The target was a DNA methylase from Bacteroidota.

Target sequence: MKEILTQINGIPIHKNFVENLPYNPKLKALLNEKRKAGILSEVIFWKQVRAKSFHHIDFDRQRIIGNYIVDFYVKKLGLIVEIDGWSHDLKKDYDELRQKYLESLGLKIFRVTDFDVKNNLSVVMKDLENFVVENYGC

Starting nanobody, numbered sequentially along the chain: DVQLVESGGGVVQPGGSLRLSCVASGYPIDVFSVGWYRQAPGKEREKVAHIISPDFTLYADSAKGRFTISRDESKNTVYLQMNSLRPEDTAAYYCRAILLALKRDYWGQGTLVTVSS

Predicted complex (target, then binder):
Amino acid sequence: MKEILTQINGIPIHKNFVENLPYNPKLKALLNEKRKAGILSEVIFWKQVRAKSFHHIDFDRQRIIGNYIVDFYVKKLGLIVEIDGWSHDLKKDYDELRQKYLESLGLKIFRVTDFDVKNNLSVVMKDLENFVVENYGC
Amino acid sequence: DVQLVESGGGVVQPGGSLRLSCVASGYPIDVFSVGWYRQAPGKEREKVAHIISPDFTLYADSAKGRFTISRDESKNTVYLQMNSLRPEDTAAYYCRAILLALKRDYWGQGTLVTVSS
């Protein structure tokens, strides 16, 4: 029986902790550069989830996993939340490599656009609820 | 800043082998996903292989079983070992390094591989 983390809309959500994630310490210096960018949509999303305010789920910001710095990470679910702000050829190749690698570690990825976080935030948060229920609901 | 220098291209007969090298500067090689791409005359550039970590590599169908991507962190170098070469492998081969943490990419100048009898 899986341990229960929380409930969303009356549906129990089970934990799904992914152990032994790779960590490249050489990326620590790059965290400062990424933080200085100060992306508005990341701030907007953070305000919705900080201090366990999204169904008592604890979100980490800017977590190093392998060679990636992911925007948000839920340790107790093995869930990544990514806010996409790119639209060019690098994005397509980057997303393919990222998806295949992170999924090979047993992680799940919820993606939203920068535009939707800024303009359709209530829909984004509802979509996140549905994603969590679909993938972790009992 | 970041520079990629390819070498190892040349002319070889069908069935032959070549090893391409891509030497990186600016950052340790293991912070990148490094890949090889190729472009034949009149064709679009296509992905051949990528290495994200020692235990995670990706190959195009055309390369599987014949090509091996590897890296040597002490030399800051990524290799593409190409075996059983065919005339259709003739192309300019480019090294691409993707700095995954910052979503930036870098390209080398290319090295020419010609497979002909």

All structures and binding outcomes here were computed, and none was measured.

Round 1 made the replacements V31S+L100W+K103R, which left the predicted hold on the target far tighter than at the start. In the binder's CDR3, L100 had touched target N67, Y68 and Y94, with a backbone hydrogen bond to Y94. The larger W100 lay against target Y68, W86, L90, L97 and R98, a largely hydrophobic patch suited to a broad ring. Binder K103 had rested on target Y94, whereas R103 met W86 and formed a salt bridge with D71, despite the nearby positive charge of target K34.

In CDR1, S31 exchanged valine's contacts with target K26 and L27 for a hydrogen bond to N24. Elsewhere, binder D30 lost its backbone hydrogen bond to N24, and both it and binder R96 lost some packing. The gain could not be assigned to one replacement, and all three entered the working design.

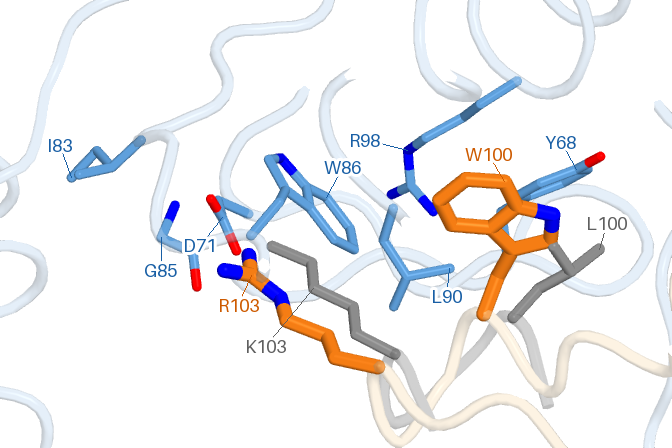
L100W and K103R are shown with old side chains in gray, new ones in orange and target residues, including Y68, D71, W86 and L90, in blue. Each close-up shows one of several predicted models, with close polar atoms joined by dashes; some don't hold up in repeat predictions, and the text doesn't count them.

In round 2, I52L+I98F was predicted to make the working design bind far worse. Binder I52, in CDR2, had sat against target Y68, L97 and Y101, and I98, in CDR3, against target L90. The variant could not be placed reliably, so its contacts were unknown. Both replacements kept hydrophobic character, which suggested a problem of shape or size at one or both sites.

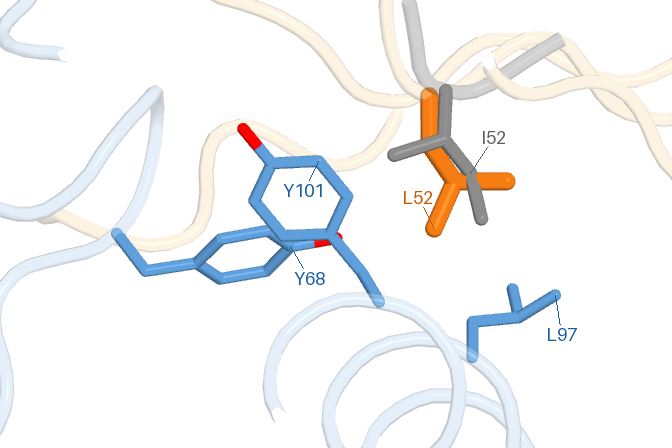
I52L is shown with target Y68, L97 and Y101.

Round 3 tried S31D+R96K, which ranked far below the working design for predicted binding. Binder S31 had hydrogen-bonded to target N24, and R96, in CDR3, had formed a salt bridge with target D93. No dependable pose emerged. Aspartate may have suited N24 poorly, or lysine may have kept arginine's charge without its reach and geometry.

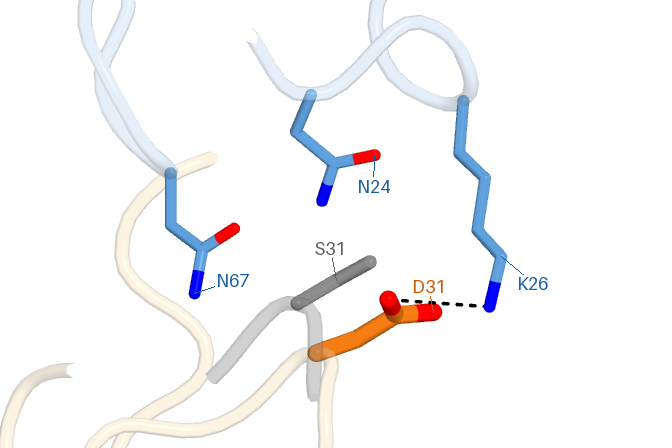
S31D is shown with target N24, K26 and N67.

Round 4, Y27F+D30K, left the modelled grip far looser than the working design's. In CDR1, Y27 had only grazed target K26, L27 and L30, while D30 had made a salt bridge with K26 and a backbone hydrogen bond to target N67. Reversing the charge beside K26 was a plausible cause, but the new pose was uncertain and the loss of the tyrosine hydroxyl was not tested alone.

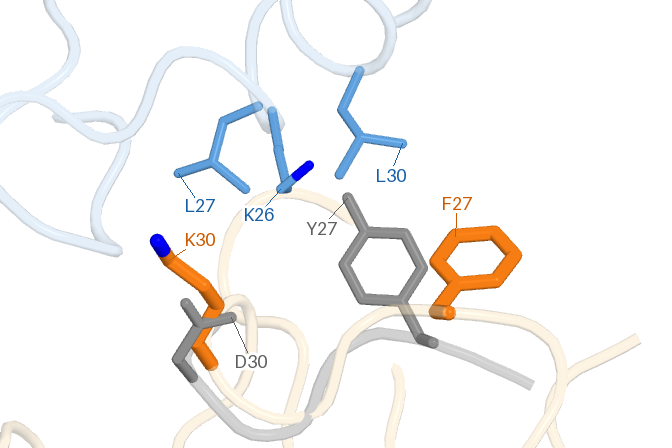
Y27F and D30K are shown with target K26, L27 and L30.

In round 5, D105L made computed binding far worse. Binder D105, in CDR3, had lain near the like charge of target D89, so removing the acid might have seemed helpful. Yet the leucine variant had no reliable placement, and the old contact did not explain the loss.

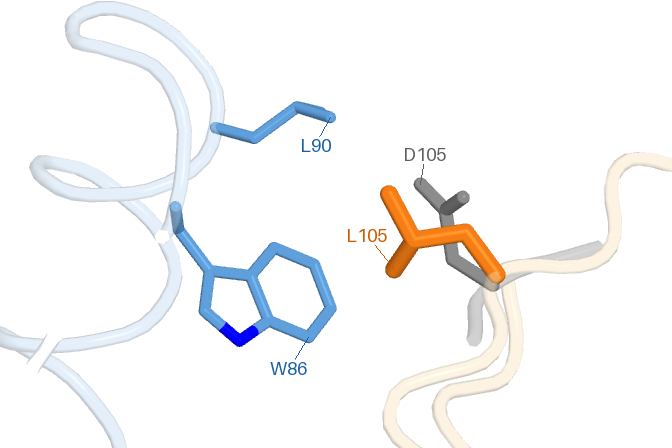
D105L is shown with target W86 and L90.

Against the working design, round 6's R96W+R103M ranked far lower for expected binding. These CDR3 arginines had formed salt bridges with target D93 and D71, respectively, and R103 had also touched target W86. The new contacts could not be established, but neither neutral side chain could supply a salt bridge, which probably outweighed any relief from repulsion by target K34.

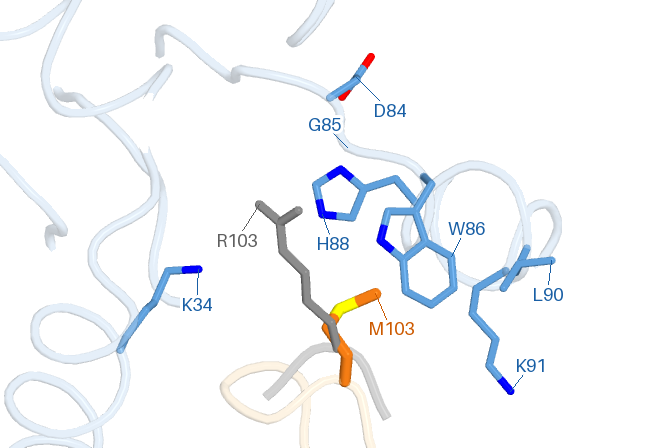
R103M is shown with target residues including K34, W86 and L90.

Round 7, W100V, greatly loosened the predicted hold. Binder W100 had spanned target Y68, W86, L90, L97 and R98, and with valine no convincing complex was found. This single replacement showed that the position mattered in its own right, presumably because a short side chain could not cover the patch. The working design remained that of round 1.

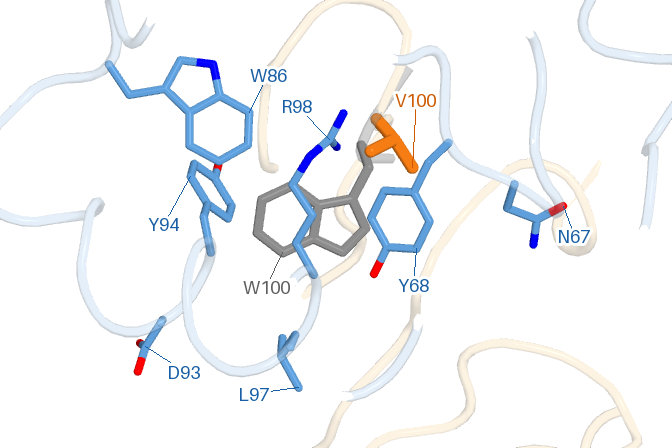
W100V is shown with target residues including Y68, W86, L97 and R98.

In round 8, P28Y+D105H was predicted to make the nanobody bind better. In CDR1, Y28 rested on target K26, as proline had. Binder H105 replaced the like-charge pairing with packing against target D89 and L90, and binder I98 gained contact with target D93. Given the leucine result, removing the charge seemed insufficient, and a polar ring may have suited this partly acidic, partly hydrophobic spot. Y28 could also have contributed, and both replacements were carried forward.

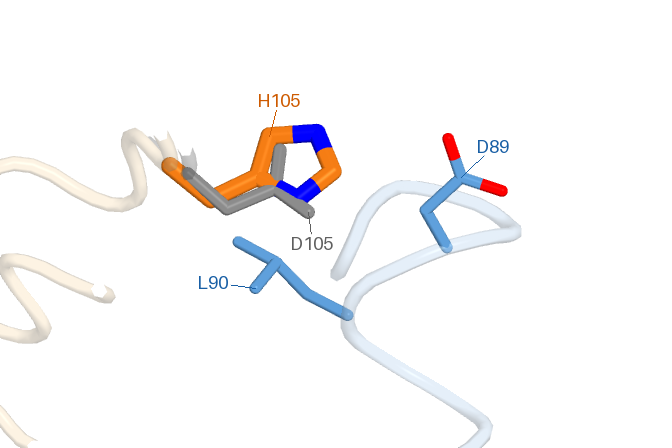
D105H is shown with target D89 and L90.

Round 9's D30E+L102S ranked far below the new working design for predicted binding. Binder E30 preserved the salt bridge to target K26 and the backbone hydrogen bond to N67. In CDR3, however, L102 had leaned on target L30, and serine found no lasting contact. Binder I98 and H105 also lost touch with target D93 and D89, respectively, although binder W100 gained a hydrogen bond to target Y68 and A101 reached L30. The missing leucine was the likelier cause, though it was not isolated.

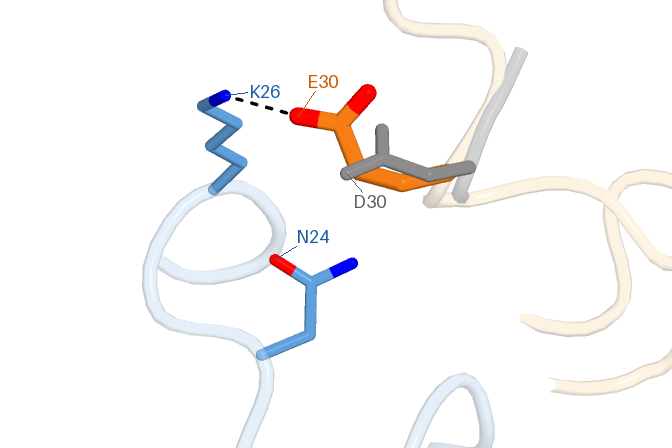
D30E is shown with target N24 and K26.

Round 10, F56Y, tightened the modelled hold and joined the working design. In CDR2, F56 had touched target K100, Y101 and S104, whereas tyrosine kept only Y101. Binder I52 gained contact with target Y68, and binder I98 lost its contact with target D93. A hydroxyl may have suited these fairly polar surroundings, but no new hydrogen bond appeared, and the contacts did not clearly explain the gain.

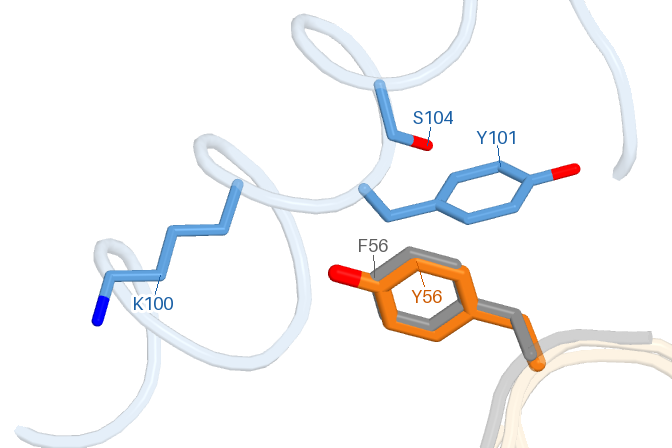
F56Y is shown with target K100, Y101 and S104.

In round 11, F32R made predicted binding far worse. Binder F32, in CDR1, had only brushed target N67, yet the arginine variant had no trustworthy pose. So slight a contact explained little, and the ring may instead have supported the binder's own loop.

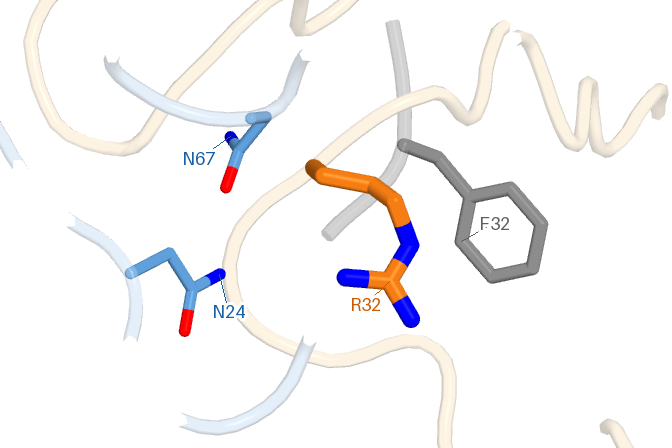
F32R is shown with target N24 and N67.

Round 12's H105Q ranked far lower than the working design for computed binding. Glutamine kept histidine's contact with target L90 but lost D89. Binder I98 and W100 also came away from L90, and binder L58 from target E96, while binder A101 gained target L30. The histidine ring therefore seemed to help seat its neighbours in a way that a flexible amide did not.

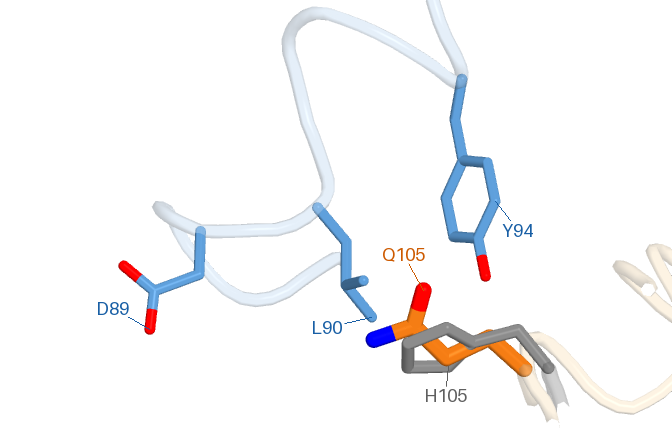
H105Q is shown with target D89, L90 and Y94.

Round 13, D30F+F32V+W100F, left the expected hold far looser and changed the pose. Binder F30 lost aspartate's salt bridge to target K26 and only skimmed N67, while V32 made no stable contact where phenylalanine had brushed N67. Binder F100 touched target W86, L90, K91 and Y94, giving up tryptophan's contacts with Y68, D93, L97 and R98. The lost charge and the smaller side chains could all have contributed.

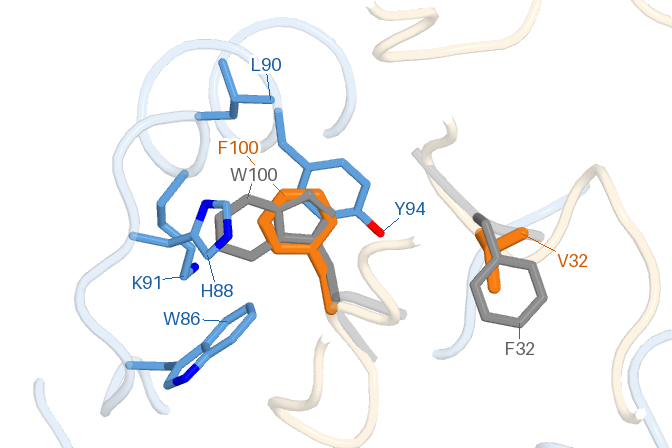
W100F and F32V are shown with target W86, H88, L90, K91 and Y94, with the old binder laid onto the new pose.

In round 14, L102D was predicted to make the nanobody bind far worse. Binder L102 had lain against target L30 and E33, and aspartate kept only L30. Binder L58, I98 and W100 lost packing, despite new hydrogen bonds from Y56 to the backbone of target K100 and from W100 to target Y68. Together with the serine variant, this suggested a need for hydrophobic bulk here, and an acid near target E33 may have added a penalty.

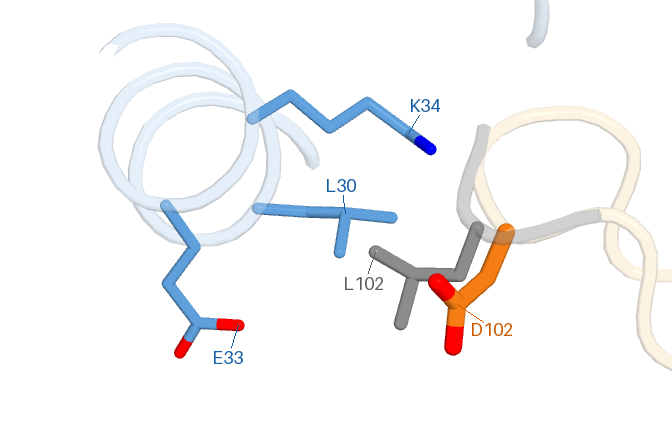
L102D is shown with target L30, E33 and K34.

Round 15's S31N ranked far below the working design for modelled binding. Asparagine kept the hydrogen bond to target N24 and added contact with K26. However, binder Y27 lost its hydrogen bond to the K26 backbone, L99 its contact with target L30, and R103 its salt bridge with target D71. Since valine and aspartate had also appeared in lower-ranked designs, the site seemed to favor serine's small size.

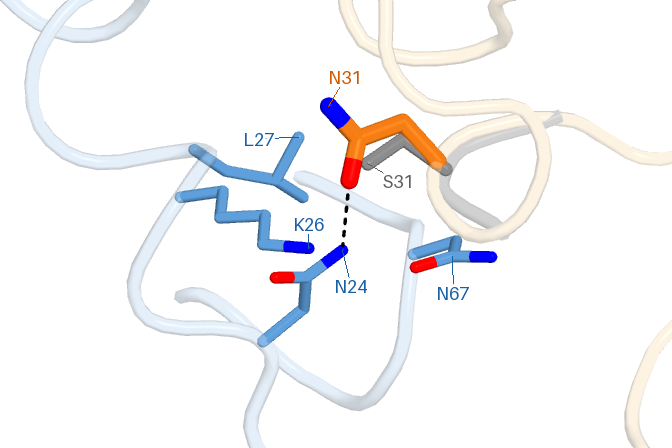
S31N is shown with target N24, K26, L27 and N67.

The best design was that of round 10, carrying P28Y+V31S+F56Y+L100W+K103R+D105H. It ranked far above the start for predicted binding, and its interface was modelled with confidence.

Final sequence: DVQLVESGGGVVQPGGSLRLSCVASGYYIDSFSVGWYRQAPGKEREKVAHIISPDYTLYADSAKGRFTISRDESKNTVYLQMNSLRPEDTAAYYCRAILWALRRHYWGQGTLVTVSS

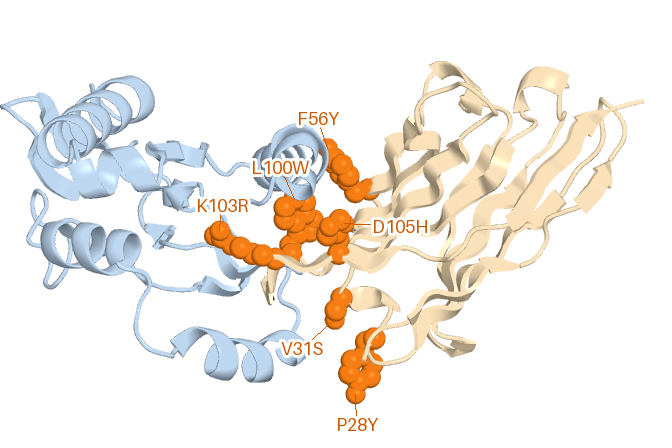
The whole final complex is shown with the target in pale blue, the binder in pale orange and the side chains that differ from the start as orange spheres.

Overall, the predictions favored a binder whose CDR3 covered the target's hydrophobic surfaces, with tryptophan at 100 across target Y68, W86, L90, Y94 and L97, and leucine at 102 on target L30. They also favored histidine at 105 beside target D89 and L90, a small serine at 31 facing target N24, and tyrosine at 56 on target Y101. The best design paired charges as well: binder D30 with target K26, R96 with target D93, R103 with target D71, and framework K47 with target D93 and E96, although none of these was tested alone.

The predictions argued against shrinking binder position 100, making 102 small and polar, enlarging 31, putting arginine at 32, or using leucine or glutamine at 105. On the weaker evidence of combined replacements, they also favored preserving the salt bridges and the isoleucines at 52 and 98.